Side-chain substitutions in a nanobody against enoyl-CoA hydratase

The target is an enoyl-CoA hydratase from Actinomycetes: MSVVVDRDGPVTIVSIDRAEARNAVDHVHAAALTEAFEEFDKDDEASVAVLHGRGGVFCAGADLKAVARGEVNIGAPGEGPAGMGPTRLLLSKPVIAAVDGYAVAGGLELAIWADLRVADPGAVFGVFCRRWGVPLIDGGTIRLPRLIGHSHALDMILTGRPVDAEEAHRMGLANRISAPGQALAEAVELARQLAGFPQVCMRQDRLSSYAQHDLPIGAAIGSEWQHGVVSLASDSVTGAGRFAAGAGRHGSFGGLEDA

The starting nanobody, numbered sequentially rather than by an antibody scheme: QVQLQESGGGLVQAGDSLRLSCAASGRTSGIYSMGWFRQAPGKEREFVAASAAGTLYADSVKGRFTISRNNAKNTVYLQMNSLKPEDTAVYYCVALVVERDSDTGELVLTDYWGQGTQVTVSS

This is the structural model for those sequences.
């Protein structure tokens, strides 16, 4: 069993295919996921990825057997791969998680590493590792409060309680609830919609949004401008758009002429 | 409800091996995870091992104990090697079950506990 990569035009579908273990991610699958998303990020023909678990479960968490046997280690940030694989990456292109069944523990961390979540009505989210004292070390204590607010996030982190799709949607953890059994199909359709937009602008706005967390408001506005200049310089913004941004017919706008 | 039946406890000598099993019955479809806790006389109940997405062990048992699970039989096993007098305890099976609370309708993760099985390791 492995990580499977499929292509559907500008959409890359990355699937965890380990249903017998509820798509738990061990070090082999973590490395394969990392490689799959790094290859996606470099692929000029790919615009948006979808992350999915085959067999009705997104991911039930990390499989730590090899770590427990001392055969591999999870390295500190900058010293090796994350336990769930891609959760330490910031890609240049968007990822949508299609969530069926469990997205729990490290699986929750993998789901919230994606930019958006499309959840089946039967989806269940939770910090189930709370029960066993396994820490969140794949970004859960960072991304969860940024997505759903500190109060909702601490409720999930401290109690380890399950959250169903309807509640996940109300709190902002899930962006969409699909028709039953259609999470993957609806995530792919959303990915195709995103792939139809001007890609440089969308990708720069996405990166700008992630960057602002580290910045006071004045610096954040400056960072937003720098990302916006890249978009103005490189995409097919109309002459009216360049005129509105101050480019005018007589001169060039800073980075707009550098393409 | 989920019912848990432990077996395989007993009296052994230091250095011996013992294998515990715990079979789950009843409404087992919601079982997310199964594991083992133990309680020595006069001490707090402590975590031993769990079979969740993978396997987890307390530091005191790593390398000596191995947990395994047969999902088809809803049974978890604890292979205990190189037993020490300090391992003497009542060993409890636990199952974590995703279910709806019958009173509120809320989704909950419920802990079900077995009755325990005595393990005694003599020096």
């Amino acid at each position: 069993m492995s990580v499977v990569v499929d292509r559907d035009g500008p959409v890359t579908i990355v699937s965890i295919d380990r249903a017998e273990a509820r798509n738990a991610v061990d070090h082999v699958h973590a490395a394969a996921l990392t490689e799959a998303f790094e290859e996606f990020d470099k692929d000029d023909e790919a615009s948006v990825a979808v992350l999915h678990g085959r067999g009705g479960v997104f991911c039930a968490g990390a499989d730590l057997k090899a770590v427990a046997r001392g055969e591999v280690n999870i390295g500190a940030p900058g010293e090796g791969p994350a336990g769930m694989g891609p959760t330490r990456l910031l890609l240049s292109k968007p990822v949508i998680a299609a969530v069926d069944g469990y997205a729990v523990a490290g699986g929750l961390e993998l789901a919230i590493w994606a930019d958006l979540r499309v959840a089946d009505p039967g989806a269940v989210f939770g910090v189930f590792c709370r029960r066993w004292g396994v820490p969140l070390i794949d970004g859960g204590t960072i991304r969860l409060p940024r997505l759903i607010g500190h109060s909702h996030a601490l409720d999930m982190i401290l109690t380890g309680r399950p959250v169903d799709a309807e509640e996940a949607h109300r709190m902002g953890l899930a962006n969409r609830i699909s028709a039953p059994g259609q999470a993957l199909a609806e995530a792919v359709e959303l990915a195709r919609q995103l792939a139809g937009f001007p890609q440089v602008c969308m990708r720069q706005d996405r990166l700008s949004s992630y960057a602002q967390h580290d910045l006071p408001i004045g610096a954040a506005i400056g960072s937003e401008w720098q990302h916006g200049v890249v978009s103005l310089a490189s995409d097919s913004v109309t002459g009216a758009g360049r005129f509105a941004a101050g480019a005018g017919r007589h001169g060039s706008f800073g980075g707009l002429e550098d393409a | 409800q989920v019912q848990l039946q432990e077996s395989g406890g007993g009296l052994v000598q230091a250095g011996d091996s013992l294998r515990l099993s715990c079979a789950a019955s009843g409404r087992t479809s919601g079982i997310y995870s199964m594991g083992w806790f133990r309680q020595a006389p006069g001490k707090e109940r402590e975590f031993v091992a769990a079979s969740a997405a993978g396997t987890l062990y307390a530091d005191s048992v790593k390398g000596r104990f191995t947990i395994s699970r047969n999902n088809a039989k809803n049974t978890v096993y604890l292979q205990m090697n190189s037993l020490k007098p300090e391992d003497t305890a009542v060993y409890y099976c636990v199952a974590l079950v995703v279910e709806r609370d019958s009173d509120t309708g809320e989704l909950v993760l419920t802990d079900y506990w077995g009755q325990g099985t005595q393990v005694t390791v003599s020096s």

The site is mostly loops, with Tyr102, Val104 and Val124 on strands and Arg131 and Trp132 in a helix. The nanobody's CDR1 reaches the target's Arg22, Tyr102 and Phe128, and its CDR3 extends across Arg131 to Pro162 and Asp164. Side chains from all three CDRs and the framework gather around the target's Trp132. Every structure and outcome here is a computed prediction, not a laboratory measurement.

The first variant is Y32W+L56K+L109E. The nanobody's Tyr32 lies against the target's Tyr102, Val104 and Phe128 and hydrogen-bonds to Arg22 and the Ala60 backbone. Leu56 touches the target's Trp132 and Val134, and Leu109 its Phe128 and Pro162. When these substitutions enter the starting design, predicted binding declines sharply. No reliable pose emerges. Charges on nonpolar surfaces and a larger ring are all plausible causes.

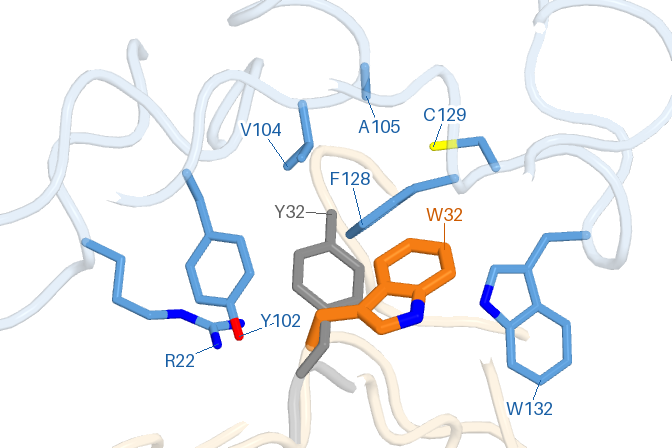
Y32W near the target's Arg22, Tyr102, Val104 and Phe128, with the old side chain gray, the new one orange and target residues blue. Throughout, dashed lines are the polar contacts of just the one model drawn; a bond that most other predictions lack is treated as absent in the text.

Y32F+V94I+L96A alters the same tyrosine, along with Val94, which touches the target's Trp132, and Leu96, which touches both Arg131 and Trp132. With this set included, the nanobody is predicted to outbind the starting design, and all three substitutions carry forward. Phe32 gives up the bond to the target's Ala60 but adds packing against Arg22. Ile94 stays on Trp132, while Ala96 and the nanobody's Ser33 lose their hold on it. A better-seated ring at position 32 may outweigh those losses, though this variant cannot apportion credit.

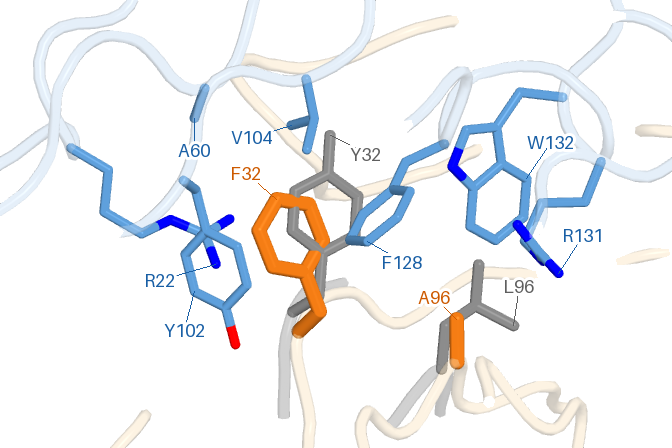
Y32F and L96A with the target's Arg22, Tyr102, Phe128, Arg131 and Trp132.

In S33G+V108E+D111E, the outgoing Ser33 and Val108 only graze the target's Trp132 and Pro162, respectively, while Asp111 rests against Arg131 and forms a salt bridge with it. Once these substitutions are in the sequence, predicted affinity is much lower than for the best design so far. Glu111 keeps the salt bridge but not the packing, and the nanobody's Ala96 and Phe32 lose packing on the target's Arg131 and Arg22. A longer acid or a more flexible CDR1 may loosen the fit.

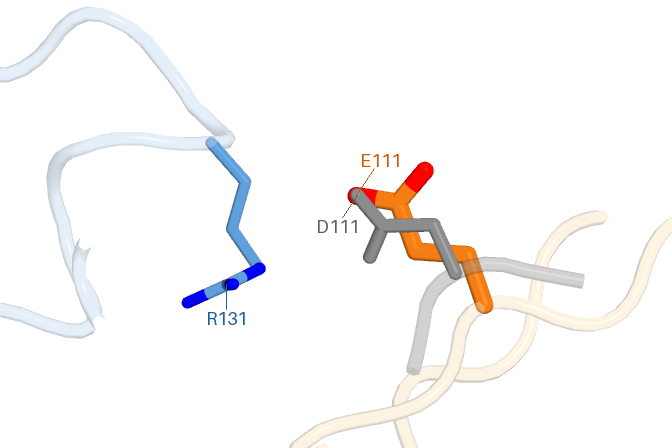
D111E beside the target's Arg131.

A53I enlarges a CDR2 alanine that sits against the target's Ala60 and Gly61. Taken on its own, it appears to disfavor binding strongly in the prediction. Ile53 also reaches the target's Ala62, and the nanobody's Ile31 gains a backbone hydrogen bond to Arg22, so added contacts are no guarantee of improvement. This target loop probably leaves little room for a branched side chain.

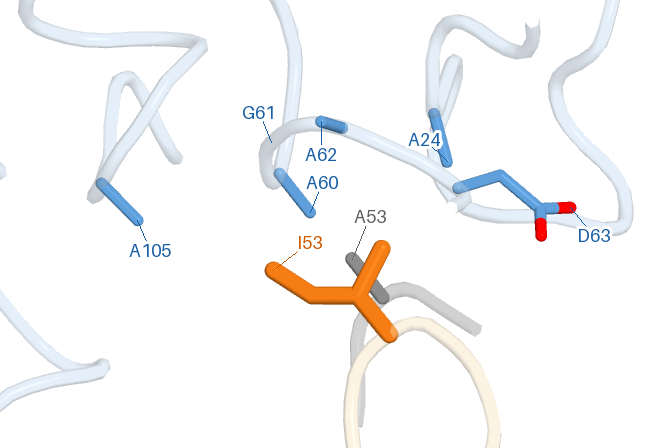
A53I against the target's Ala60, Gly61 and Ala62.

F32W+G54K+L107M replaces the ring lying against the target's Arg22, Tyr102, Val104 and Phe128, a glycine brushing its Ala62, Asp63 and Lys65, and a leucine on its Val124, Pro162 and Asp164. When the set is introduced into the best design so far, modelled binding drops steeply. The nanobody cannot be placed with confidence. Both variants containing Trp32 end this way, which suggests the ring is too large, but neither tests it alone.

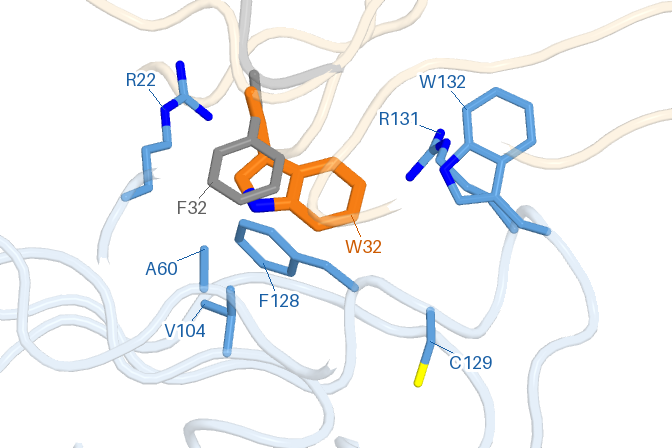
F32W among the target's Arg22, Val104, Phe128 and Trp132.

A96G+V108T+L109P is confined to CDR3, where Ala96 touches the target's Arg131, Val108 skims Pro162, and Leu109 lies across Phe128, Arg131 and Pro162. As long as these substitutions are included, the nanobody is expected to fall far short of the best design so far. There is no dependable pose to inspect. Glycine frees the backbone, while proline constrains it and removes an amide hydrogen, so either could reshape the loop.

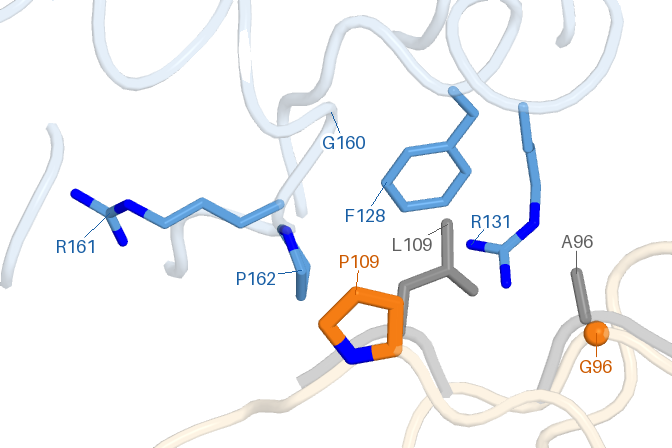
L109P and A96G near the target's Phe128, Arg131 and Pro162.

T55V+L107I+L109Y changes Thr55, which rests on the target's Lys65, and the CDR3 leucines flanking its Pro162. Once all three are in place, computed affinity is lower. Each new side chain keeps its predecessor's partners, and Tyr109 adds a hydrogen bond to the target's Arg131, so the contacts do not explain the decline.

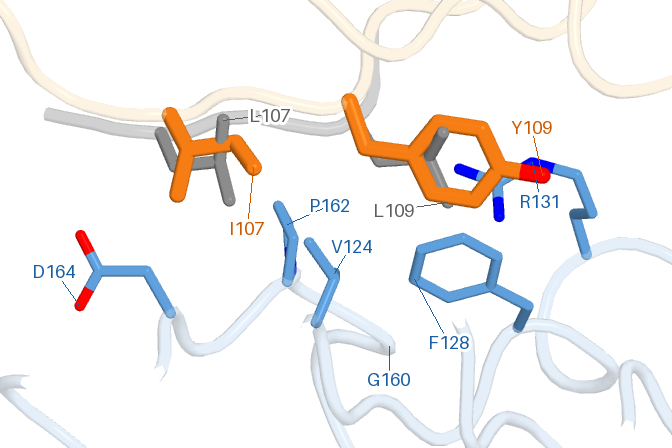
L109Y and L107I with the target's Val124, Phe128, Arg131, Pro162 and Asp164.

A52L replaces a CDR2 alanine whose backbone hydrogen-bonds to the target's Arg22. By itself, this substitution appears to weaken predicted binding. Leu52 leans on the target's Trp132, and the bond to Arg22 disappears. The larger side chain probably shifts the loop, at a cost the new packing does not repay.

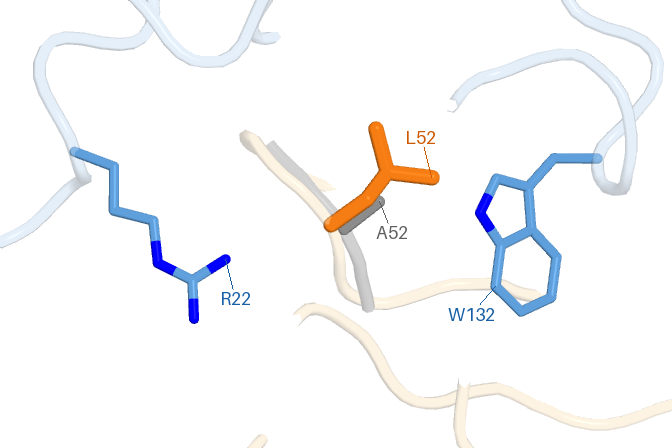
A52L with the target's Arg22 and Trp132.

F32Y restores the original hydroxyl to the ring that touches the target's Arg22, Tyr102, Val104 and Phe128. When it is introduced into the best design so far, predicted binding declines markedly. Tyr32 regains its bond to the target's Ala60 backbone but stops packing on Arg22 and Tyr102, and the nanobody's Asp111 loses packing on Arg131. Satisfying the hydroxyl seems to pull the ring out of a better position. This isolates a preference for phenylalanine over tyrosine in this background.

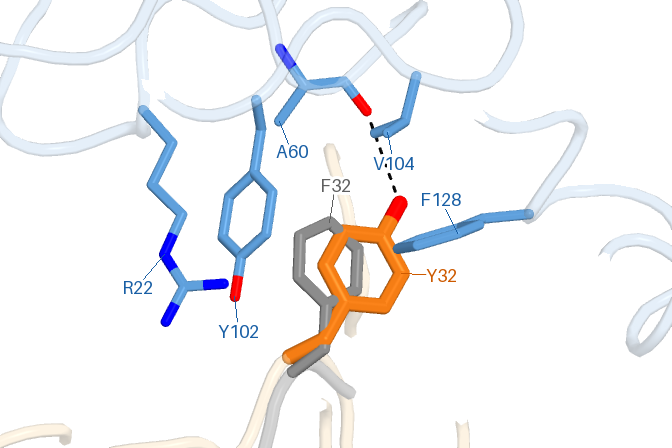
F32Y among the target's Arg22, Ala60, Tyr102, Val104 and Phe128.

L56F+R100N+D111I alters Leu56, nestled among the target's Leu64, Trp132 and Val134, and the residues forming salt bridges with its Asp164 and Arg131. With these substitutions present, the nanobody is predicted to underperform the best design so far by a wide margin. No trustworthy complex results. Losing the charge pairs is a likely cause, although Phe56 may also crowd its neighbors.

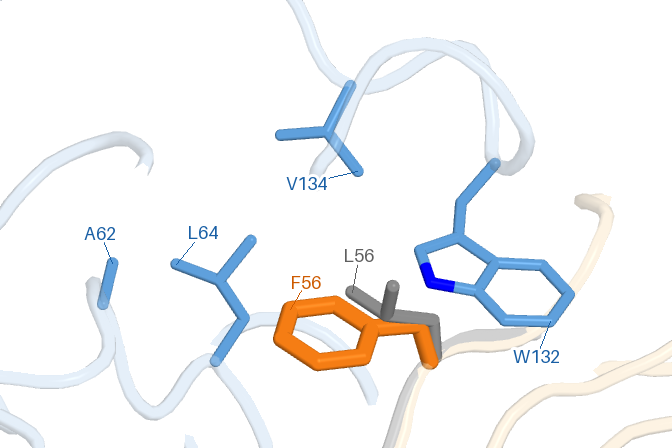
L56F, laid onto the earlier design's pose, near the target's Leu64, Trp132 and Val134.

A53M+L109Y+D111W enlarges Ala53, on the target's Ala60 and Gly61, Leu109, on its Phe128, Arg131 and Pro162, and Asp111, paired with Arg131. Once the set is in the sequence, expected affinity is far lower. The pose is too uncertain to read. Each position has already fared poorly with a larger residue, and tryptophan cannot form the salt bridge, so several faults may add up.

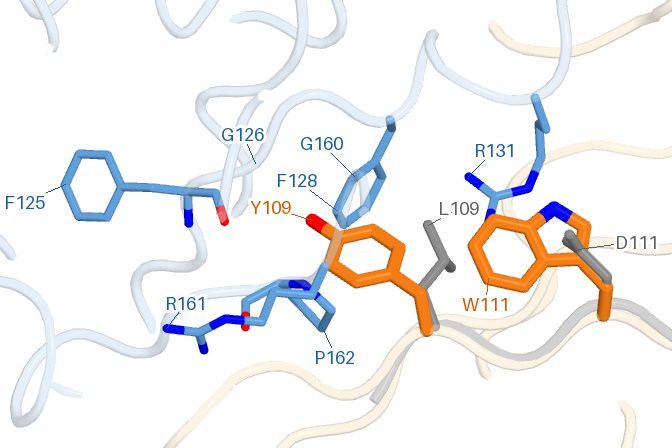
D111W and L109Y, laid onto the earlier design's pose, near the target's Phe128, Arg131 and Pro162.

A53G+L107I+V108T trims the alanine facing the target's Ala60 and Gly61, reshapes the leucine on its Val124, Pro162 and Asp164, and adds polarity to the valine at the edge of Pro162. Taken together, these appear to favor binding in the prediction, and the variant becomes the best design so far. The CDR3 pair keep the same contacts, and Gly53 only brushes the target's Ala21, Arg22 and Ala24. The nanobody's Thr55, however, gains backbone hydrogen bonds with the target's Asp63 and Leu64. Removing the methyl group plausibly lets CDR2 settle against that loop, though glycine is not tested alone.

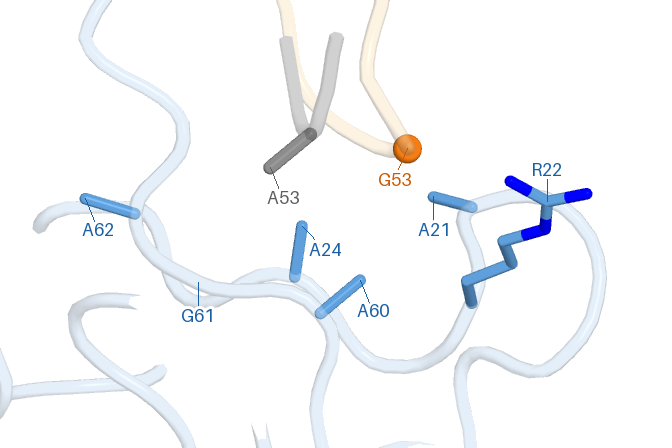
A53G near the target's Ala21, Arg22, Ala24, Ala60 and Gly61.

F32H puts a smaller, more polar ring where phenylalanine meets the target's Arg22, Tyr102, Val104 and Phe128. When it is introduced, predicted binding holds about steady, and Phe32 is retained. His32 keeps the backbone bond to Arg22 and the packing on Tyr102 and Phe128, while losing packing on Arg22 and Val104. A compact flat ring that reaches the target's aromatics may be enough here.

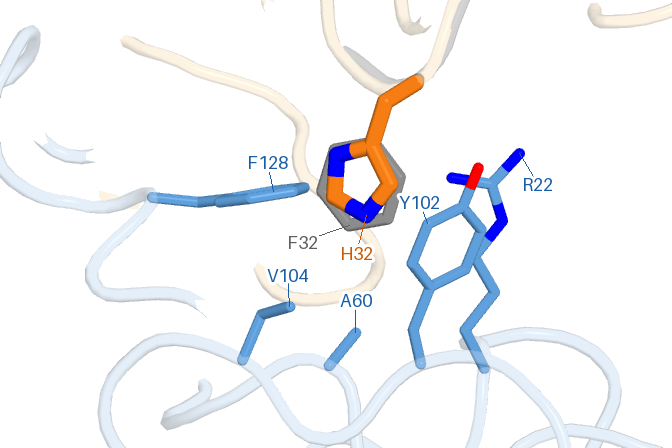
F32H with the target's Arg22, Tyr102, Val104 and Phe128.

V98L lengthens a CDR3 valine that touches the target's Tyr102 and Phe128. As long as it is included, the nanobody is predicted to outbind the best design so far, so it is kept. Leu98 stays on Tyr102 and exchanges Phe128 for Pro162, while the nanobody's Tyr57 and Lys62 lose contact with the target's Ala68. The extra reach probably lets it bridge the nonpolar surfaces of Tyr102 and Pro162.

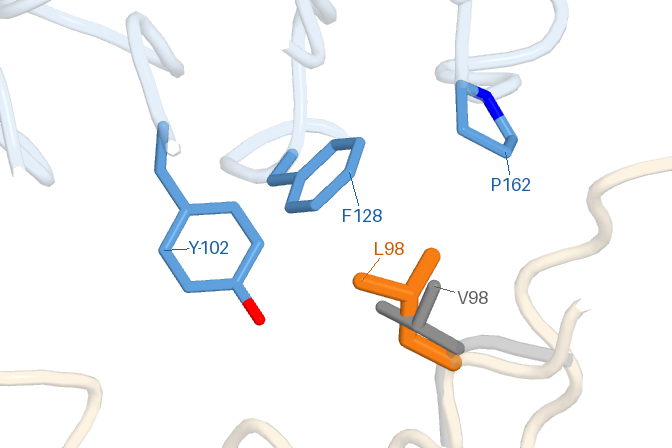
V98L with the target's Tyr102, Phe128 and Pro162.

The best design overall carries Y32F+A53G+V94I+L96A+V98L+L107I+V108T. It has a confidently modelled interface and is predicted to bind far better than the start.

Its sequence is: QVQLQESGGGLVQAGDSLRLSCAASGRTSGIFSMGWFRQAPGKEREFVAASAGGTLYADSVKGRFTISRNNAKNTVYLQMNSLKPEDTAVYYCIAAVLERDSDTGEITLTDYWGQGTQVTVSS

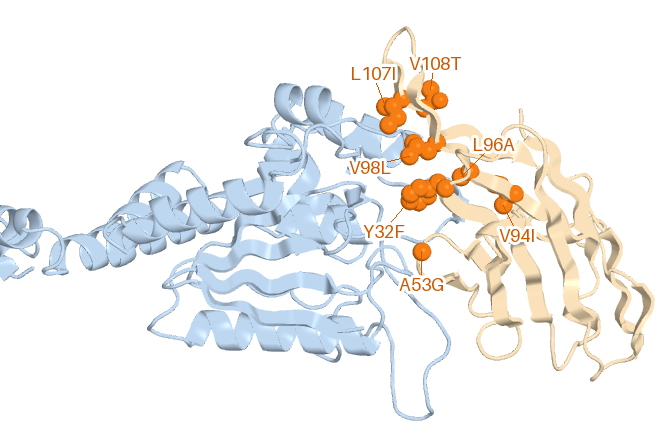
The final complex, with the target pale blue, the nanobody pale orange and the side chains that differ from the start as orange spheres.

Against this target, the predictions favor a compact ring, phenylalanine or histidine, at nanobody position 32 beside the target's Tyr102 and Phe128. They favor small residues at 52 and 53, with Thr55 bonding to the target's Asp63 and Leu64. In the best model, the nanobody's Phe37, Phe47, Ala50, Leu56 and Ile94 enclose the target's Trp132, although none is varied alone. CDR3 does best with aliphatic side chains at 98, 107 and 109 around the target's Pro162, and with Arg100 and Asp111 kept opposite Asp164 and Arg131.

The clearest changes to avoid, in these predictions, are tyrosine at 32 and added bulk at 52 or 53. Tryptophan at 32, lysine or phenylalanine at 56, and replacements for Leu109, Arg100 or Asp111 are also suspect, but that evidence comes only from combined substitutions.